User: A binder has to make burying a protein surface worthwhile, covering greasy side chains while replacing the water that polar groups give up. How does that play out on the bacterial arsenate reductase ArsC, with a helical minibinder of 87 residues?

Target sequence: MKYNVLFLCVQNAGRSQMAEAFAREFGSHIMNPYSAGSNPASEINPIVKQCMEEIGIRILNKKPKGFSDLDVDVFDFVVNMGCGDTCPFYPSKEYIDWNIPDPKDKPIEEVRIIRDIIKERVLDLIHYLENYGKKSSSK

Starting binder: DDEEKEILLKIIRQFIKYIKNNPNFLDFYDKDLIKRFARIFVKMFIKQGGFPPEVLEIYEKILKEDNKEEIIELLLELLEKIEEILQ

Structure prediction before any mutation:
């Protein structure tokens, strides 16, 4: 069984797009990854796309998504990228806050650092979910 | 189920707090999404074994209302009523 996981920021143009792409690449065996924003931008940040392509991962979404594009009513986990008091709400059983720096208007060198932070957080989340599922199913 | 009741209460309390602390942020939620959230919460509430008329009346007002400011006020009223009943 797979968990429904939503990676969430305001614009869905950077951090949550990277998180979804990493989760799809490395975690599709344990989760159905989604991303969205409460106020989606018109396009995915081109520097973010470039940074992901540098490590061989393509962001498959054509454009940022809003909450109306989601077909899940209540997620198992909502992972907030870190937007302080501007973090949008979506119904979920569990909420996680990662507090990831915003790549907007940053040079590509800084975006690469943010990308690598997100990758490690996603890999940690995958390990967490794998053990959570085993623990829940062991009876 | 007490676990499902506690999940619903947690989500409702978080959303009430969010609405009260972030009034301008709700400008990014369209009417249909707000009505969808109302449906989700009512569906979860009904699973707890109740169908109080006052919750249904507020929900029906939300479905009929076309002004987003009024829908948000009705949503808050709905959430607070459900919280009151469950706690």
């Amino acid at each position: 069984m797979k968990y429904n996981v939503l990676f969430l920021c305001v614009q869905n143009a950077g951090r949550s797009q990277m998180a979804e792409a990493f989760a799809r690449e490395f975690g599709s065996h344990i989760m159905n990854p989604y991303s969205a924003g409460s106020n989606p931008a018109s396009e995915i940040n081109p520097i973010v796309k470039q940074c992901m392509e540098e490590i061989g991962i393509r962001i498959l979404n054509k454009k940022p998504k809003g909450f109306s594009d989601l077909d899940v009513d209540v997620f198992d986990f909502v992972v907030n990228m870190g937007c302080g008091d501007t973090c949008p709400f979506y119904p979920s059983k569990e909420y996680i806050d990662w507090n990831i720096p915003d790549p907007k208007d940053k040079p590509i060198e800084e975006v690469r650092i943010i990308r690598d932070i997100i990758k490690e957080r996603v890999l940690d989340l995958i390990h967490y979910l794998e053990n959570y599922g085993k623990k829940s199913s062991s009876k | 189920d007490d676990e499902e009741k506690e999940i619903l209460l947690k989500i409702i309390r978080q959303f009430i707090k969010y609405i009260k602390n972030n009034p301008n942020f709700l400008d990014f939620y369209d009417k249909d999404l707000i009505k969808r959230f109302a449906r989700i919460f009512v569906k979860m509430f009904i699973k707890q074994g109740g169908f109080p008329p006052e919750v249904l009346e507020i929900y029906e007002k939300i479905l009929k209302e076309d002004n987003k400011e009024e829908i948000i006020e009705l949503l808050l009223e709905l959430l607070e009523k459900i919280e009151e009943i469950l706690q």

Reply: The site mixes aromatic rings, prolines, charges and exposed backbone, so both shape and polarity come into question. All structures and binding outcomes here come from computation, not measurement. Each variant is built on and compared with the incumbent, the best design so far.

User: Binder Tyr18, in helix 1, rests on the target's Cys87, Pro88 and Phe89, and Ile40, in helix 3, on its Asp73. Would tyrosine 18 to arginine with isoleucine 40 to valine change binding?

Reply: Yes, it is predicted to weaken. Val40 still meets target Asp73, but Arg18 keeps only Phe89. A flexible, charged chain probably covers this loop less well than a ring.

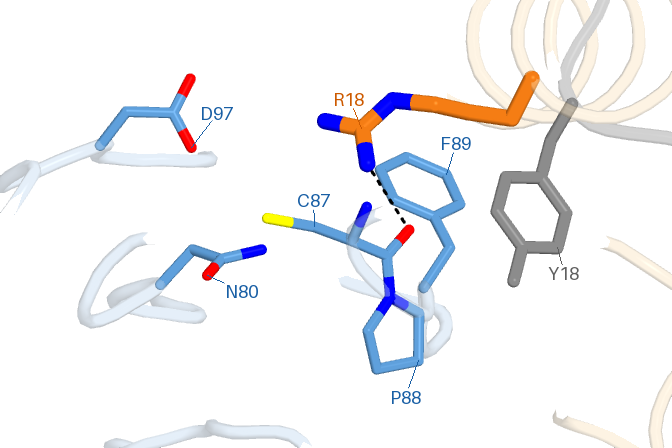
Tyrosine 18 to arginine by target Cys87, Pro88 and Phe89, with the old side chain gray, the new one orange and target residues blue. Dashes in these pictures mark polar contacts in a single prediction; the discussion ignores those that don't recur across predictions.

User: Binder Arg36, in helix 3, pairs with target Asp73 and hydrogen-bonds to Tyr90 and the Leu70 backbone. Predict how arginine 36 to lysine with tyrosine 18 to tryptophan shifts affinity.

Reply: Upward; affinity likely rises, and this becomes the incumbent. Trp18 covers target Pro88 and Phe89 and hydrogen-bonds to the Cys87 backbone. Lys36 trades the salt bridge for a bond to the target's Phe67 backbone. Either new backbone bond could explain the gain.

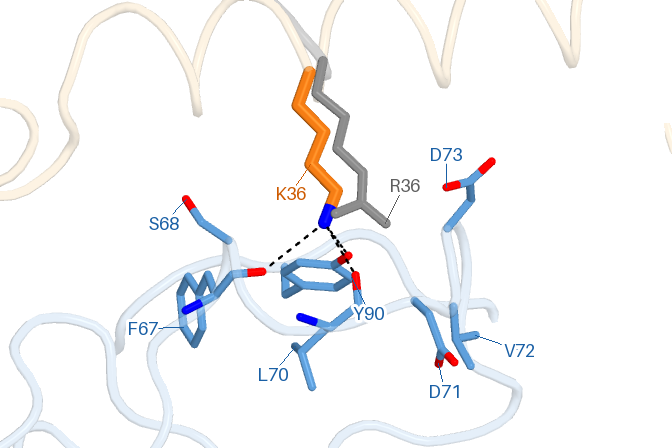
Arginine 36 to lysine near target Phe67, Leu70, Asp73 and Tyr90.

User: In binder helix 1, Ile11 lies against target Pro91 and Ser92, and Phe15 against Phe89. How does isoleucine 11 to leucine with phenylalanine 15 to valine look?

Reply: Poor; modelled binding deteriorates sharply. Leu11 shifts from target Ser92 toward Tyr95, and Val15 still meets Phe89, though its smaller bulk may leave a gap.

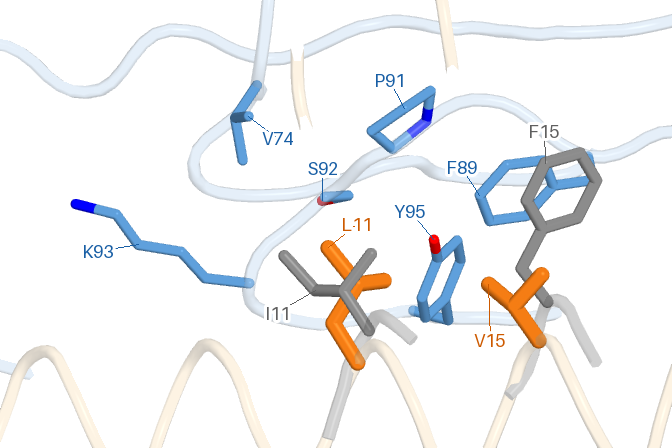
Isoleucine 11 to leucine and phenylalanine 15 to valine near target Phe89, Pro91, Ser92 and Tyr95.

User: In binder helix 3, Phe37 sits on target Tyr90 and Pro91, and Lys43 pairs with Asp73. Does phenylalanine 37 to tryptophan with lysine 43 to arginine weaken or strengthen the grip?

Reply: It greatly weakens the predicted grip. Arg43 preserves the salt bridge, while Trp37 leaves target Tyr90 for Phe67, suggesting that the larger ring fits awkwardly.

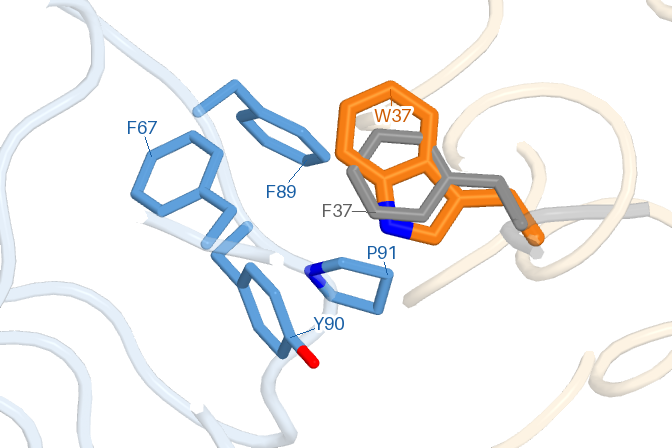
Phenylalanine 37 to tryptophan among target Phe67, Phe89, Tyr90 and Pro91.

User: From those same incumbent contacts, state how isoleucine 11 to glutamine with phenylalanine 37 to tryptophan alters the interaction.

Reply: The computed interaction is much diminished. Gln11 bonds to the target's Ser92 backbone but loses Pro91, and Trp37 spreads over Phe67, Phe89, Tyr90 and Pro91. Touching more need not mean fitting better. Both variants with Trp37 fare badly, although neither isolates it.

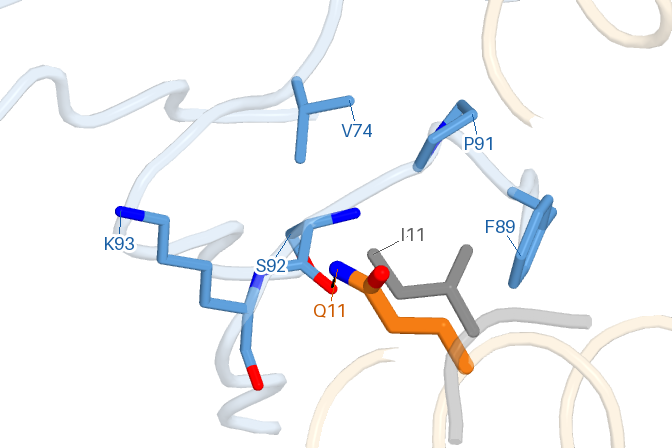
Isoleucine 11 to glutamine beside target Pro91 and Ser92.

User: Binder Arg39 grazes target Asp73, which Ile40 rests against. Identify the impact of arginine 39 to lysine with isoleucine 40 to phenylalanine.

Reply: Predicted binding strength decreases steeply. Lys39 has no lasting contact, and Phe40 extends to target Val74. Binder Lys36 loses its bonds to target Phe67 and Tyr90, so the added bulk may displace helix 3.

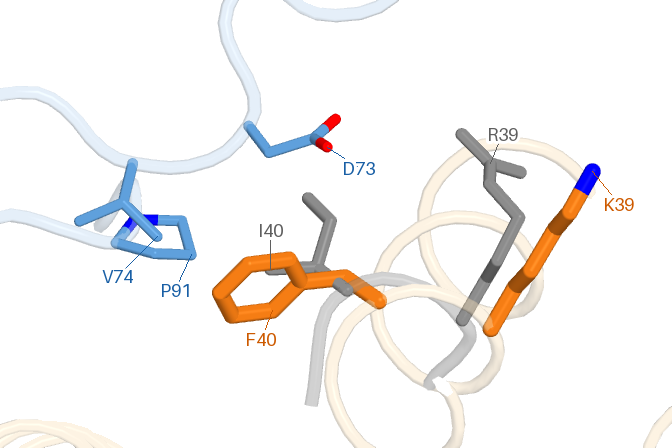
Isoleucine 40 to phenylalanine and arginine 39 to lysine near target Asp73 and Val74.

User: Binder Lys10, in helix 1, pairs with target Glu94 and bonds to the Lys93 backbone, while loop residue Asn22 bonds to target Thr86. Would lysine 10 to serine with asparagine 22 to leucine change binding?

Reply: Yes, it is expected to weaken. Neither new residue holds the target, and binder Trp18 slips off target Pro88. The cost could lie in the lost polar links or in that looser packing.

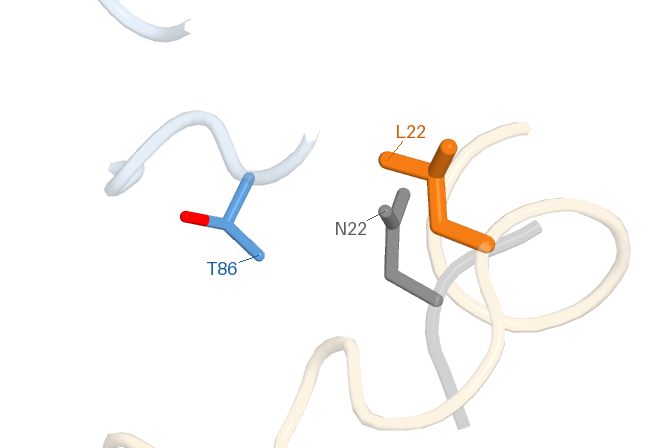
Asparagine 22 to leucine near target Thr86.

User: Binder loop residue Tyr29 leans on target Phe67 and hydrogen-bonds to the Phe89 backbone. Predict how tyrosine 29 to phenylalanine shifts affinity, with phenylalanine 37 to leucine over target Tyr90 and Pro91.

Reply: Downward; affinity likely drops a long way. Without a hydroxyl, Phe29 loses the bond and moves to target Pro88, while Leu37 keeps only Pro91. Both losses plausibly contribute.

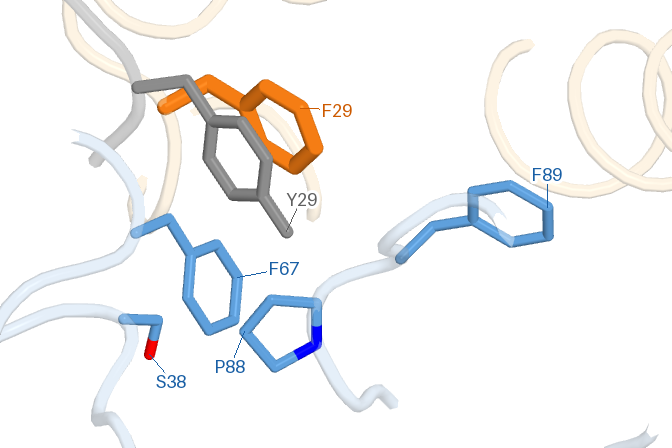
Tyrosine 29 to phenylalanine near target Phe67, Pro88 and Phe89.

User: How does tyrosine 29 to isoleucine look, with phenylalanine 15 to leucine, the binder positions facing target Phe67 and Phe89?

Reply: Poor; predicted binding deteriorates. Leu15 stays on target Phe89, but Ile29 comes away, probably lacking both reach and a hydrogen-bonding group. The contacts don't explain why the decline is milder than in the previous variant.

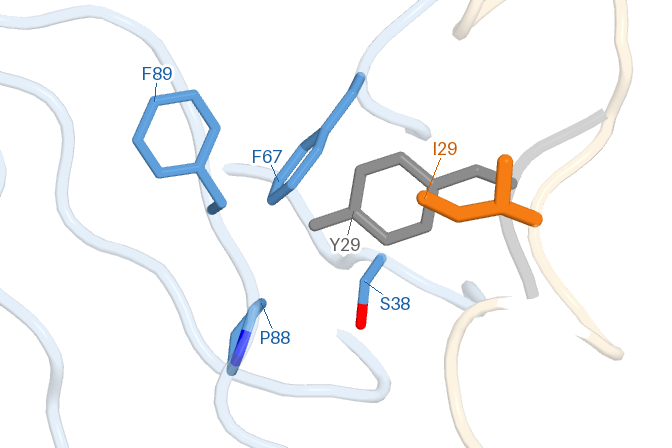
Tyrosine 29 to isoleucine near target Phe67 and Phe89.

User: Binder Asn22 holds target Thr86, and Tyr29 spans Phe67 and Phe89. Does asparagine 22 to arginine with tyrosine 29 to aspartate weaken or strengthen the grip?

Reply: It weakens the modelled grip severely. Neither replacement engages the target. Aspartate is short and charged, which probably suits these aromatic neighbours badly.

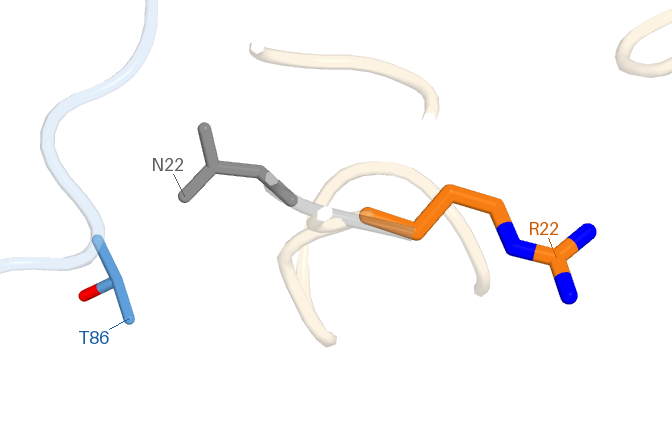
Asparagine 22 to arginine near target Thr86.

User: Binder Phe25, in helix 2, covers target Ser38, Thr86 and Pro88, and Lys36 bonds to Phe67, Leu70 and Tyr90. State how phenylalanine 25 to isoleucine with lysine 36 to valine alters the interaction.

Reply: The predicted interaction is greatly diminished. Ile25 retains only target Thr86, and Val36 loses touch. Valine's side chain cannot donate hydrogen bonds, and isoleucine presumably lacks the ring's breadth.

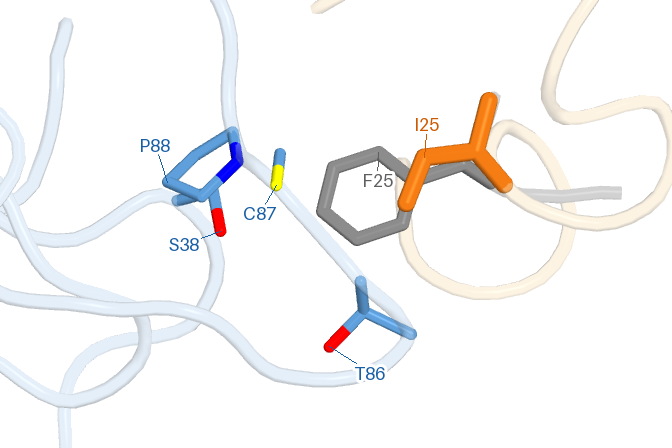
Phenylalanine 25 to isoleucine near target Ser38, Thr86 and Pro88.

User: Binder Asp1 is clear of the target, and Gln14, in helix 1, rests on its Tyr95. Identify the impact of aspartate 1 to serine with glutamine 14 to aspartate.

Reply: Computed binding strength is essentially unaffected, so the incumbent stays. Ser1 remains free and Asp14 only brushes target Phe89 and Tyr95. The salt bridge from binder Lys10 to target Glu94 also disappears, suggesting that this edge contributes little.

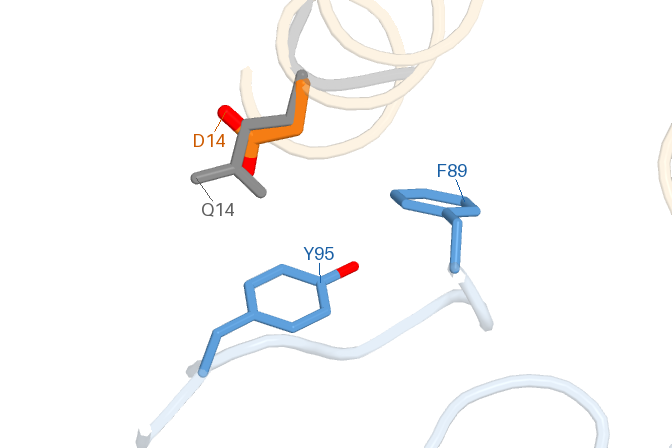
Glutamine 14 to aspartate near target Phe89 and Tyr95.

User: Binder Phe28, in helix 2, skims target Ser38 and Asn39, and loop residue Phe51 makes no lasting contact. Would phenylalanine 28 to tyrosine with phenylalanine 51 to isoleucine change binding?

Reply: Yes, it is predicted to strengthen, and both swaps enter the incumbent. Tyr28 settles on target Asn39, binder Phe25 gains target Val10 and Cys87, and binder Tyr29 gains Ser38. A more polar ring may suit this polar rim, though Ile51, still off the interface, could act indirectly.

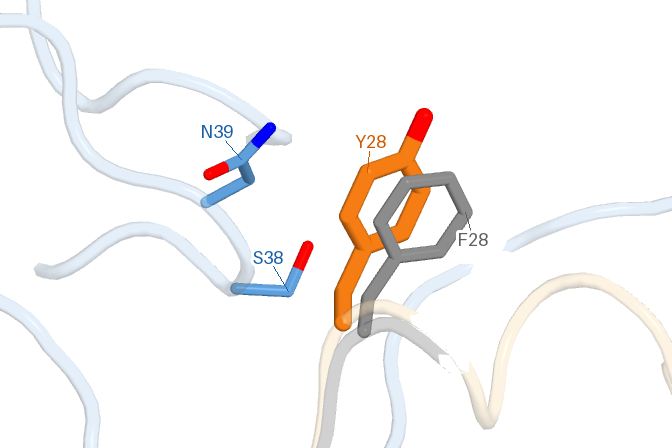
Phenylalanine 28 to tyrosine beside target Ser38 and Asn39.

User: Binder Asn22 now only grazes target Asp85, Thr86 and Cys87, and Asp32, in helix 3, has no steady partner. Predict how asparagine 22 to threonine with aspartate 32 to lysine shifts affinity.

Reply: Downward; affinity likely drops. Thr22 brushes target Asp85 and Lys32 stays free. Binder Phe25 loses target Val10, Cys87 and Pro88, so the harm may come from repositioning helix 2.

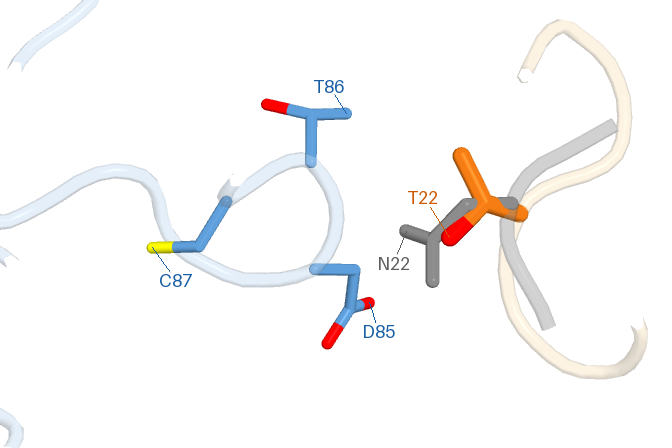
Asparagine 22 to threonine near target Asp85, Thr86 and Cys87.

User: Binder Phe25 covers target Val10, Ser38, Cys87 and Pro88, while Tyr29 meets Ser38, Phe67 and the Phe89 backbone. How does phenylalanine 25 to methionine with tyrosine 29 to phenylalanine look?

Reply: Poor; expected binding deteriorates heavily. Met25 touches only target Thr86, and Phe29 only Phe67. Staying hydrophobic seems insufficient when one position loses its flat ring and the other its hydroxyl.

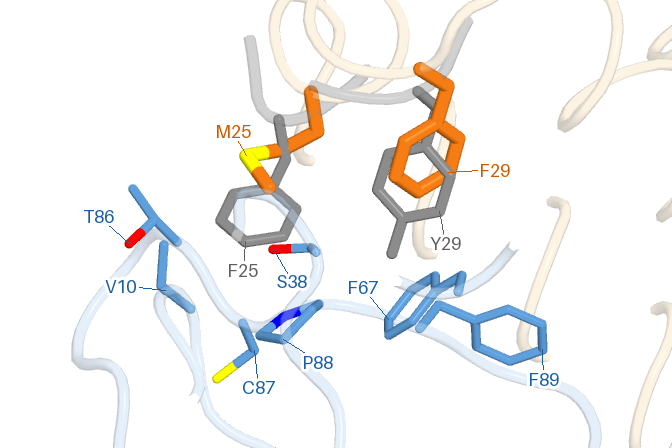
Phenylalanine 25 to methionine and tyrosine 29 to phenylalanine near target Val10, Ser38, Phe67, Thr86, Pro88 and Phe89.

User: Binder Asn22 skirts the target's loop around Thr86, and Tyr28 rests on its Asn39. Does asparagine 22 to tyrosine with tyrosine 28 to leucine weaken or strengthen the grip?

Reply: It weakens the predicted grip. Tyr22 lies against target Cys87 and Leu28 still meets Asn39, so the contacts offer no clear explanation.

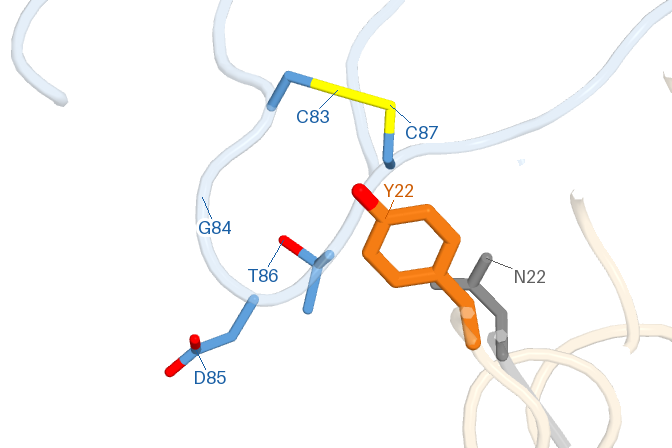
Asparagine 22 to tyrosine near target Asp85, Thr86 and Cys87.

User: Binder Lys10 links to target Lys93 and Glu94, and Gln14 touches Tyr95. State how lysine 10 to aspartate with glutamine 14 to arginine alters the interaction.

Reply: The modelled interaction is essentially unaltered, and neither swap is kept. Asp10 merely brushes target Lys93, while Arg14 stays on Tyr95. Unless arginine compensates, the lysine's bonds look dispensable, so their loss may not explain the earlier decline with Ser10.

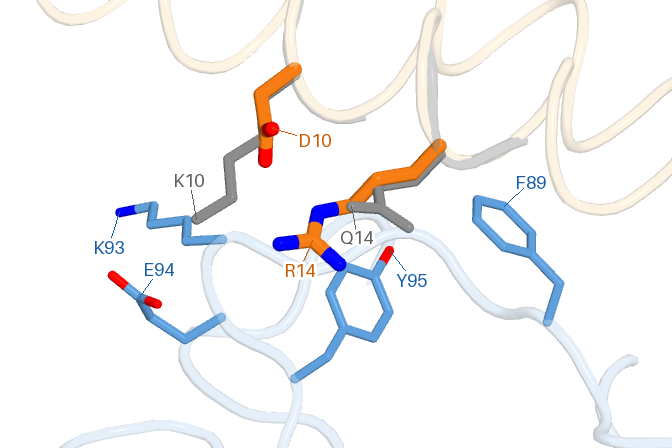
Glutamine 14 to arginine and lysine 10 to aspartate near target Lys93, Glu94 and Tyr95.

User: Binder Glu3, in helix 1, is off the interface, and Tyr29 meets target Ser38, Phe67 and Phe89. Identify the impact of glutamate 3 to glutamine with tyrosine 29 to histidine.

Reply: Predicted binding strength decreases markedly. Gln3 stays clear, His29 touches only target Pro88, and binder Phe25 loses much of its packing. Histidine is the likelier cause: it can hydrogen-bond, but seems too short to replace tyrosine.

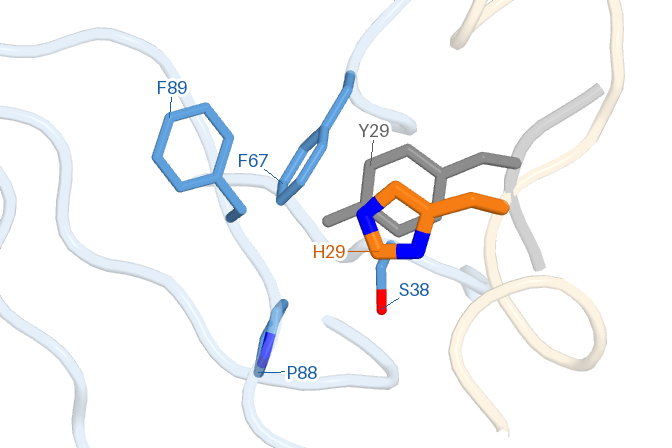
Tyrosine 29 to histidine near target Ser38, Phe67, Pro88 and Phe89.

User: Binder Phe25 spans target Val10, Ser38, Cys87 and Pro88, and Lys36 bonds to Phe67, Leu70 and Tyr90. Would phenylalanine 25 to isoleucine with lysine 36 to tyrosine change binding?

Reply: Yes, it is predicted to be far weaker. Ile25 again touches only target Thr86. Tyr36 bonds to and rests on target Tyr90 but misses both backbone groups, which lysine's slim, flexible chain probably reaches more easily.

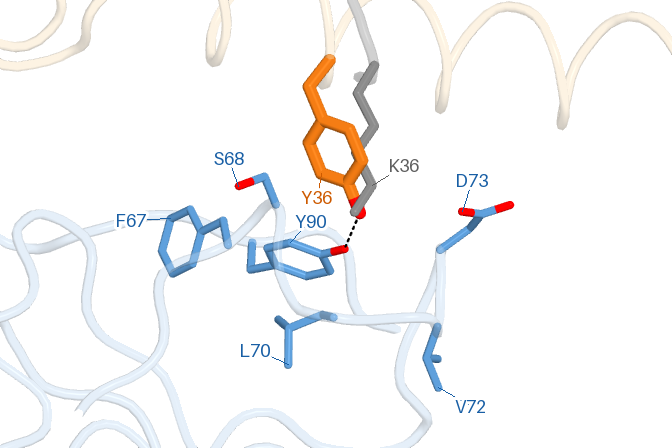
Lysine 36 to tyrosine near target Phe67, Leu70 and Tyr90.

User: Which design comes out best overall?

Reply: The incumbent carrying tyrosine 18 to tryptophan, arginine 36 to lysine, phenylalanine 28 to tyrosine and phenylalanine 51 to isoleucine. It is predicted to bind better than the start, with a confidently modelled interface.

Its sequence: DDEEKEILLKIIRQFIKWIKNNPNFLDYYDKDLIKKFARIFVKMFIKQGGIPPEVLEIYEKILKEDNKEEIIELLLELLEKIEEILQ

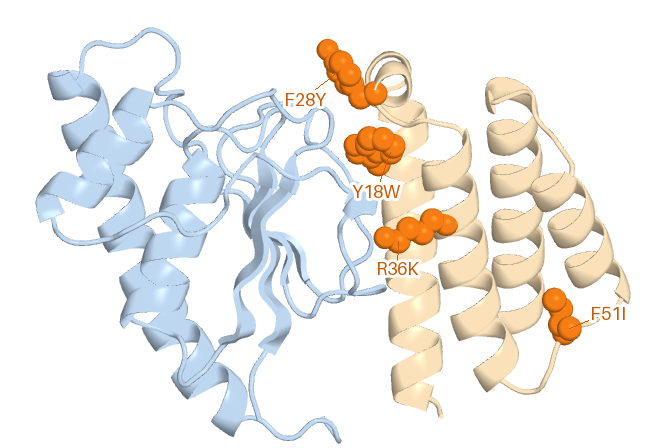
The final complex, with the target pale blue, the binder pale orange and side chains that differ from the start as orange spheres.

User: What does this target want from a binder?

Reply: The predictions favor aromatic cover for the target's loop from Cys87 to Pro91, anchored by hydrogen bonds to backbone. On the binder, that means tryptophan at 18 and tyrosine at 29, which both pack and bond, and phenylalanine at 15, 25 and 37. They also favor lysine at 36 for the target's Phe67 and Leu70 backbone, tyrosine at 28 against its Asn39, isoleucine at 11 and 40, and asparagine at 22. Binder Arg39 and Lys43 supply positive charge beside target Asp73, while positions 10 and 14 appear more tolerant.

Since the swaps come in pairs, these preferences are inferences. The predictions argue against replacing binder Tyr29, giving up the rings at 15, 18, 25 or 37, adding bulk at 37 or 40, and putting a short or rigid side chain at 36.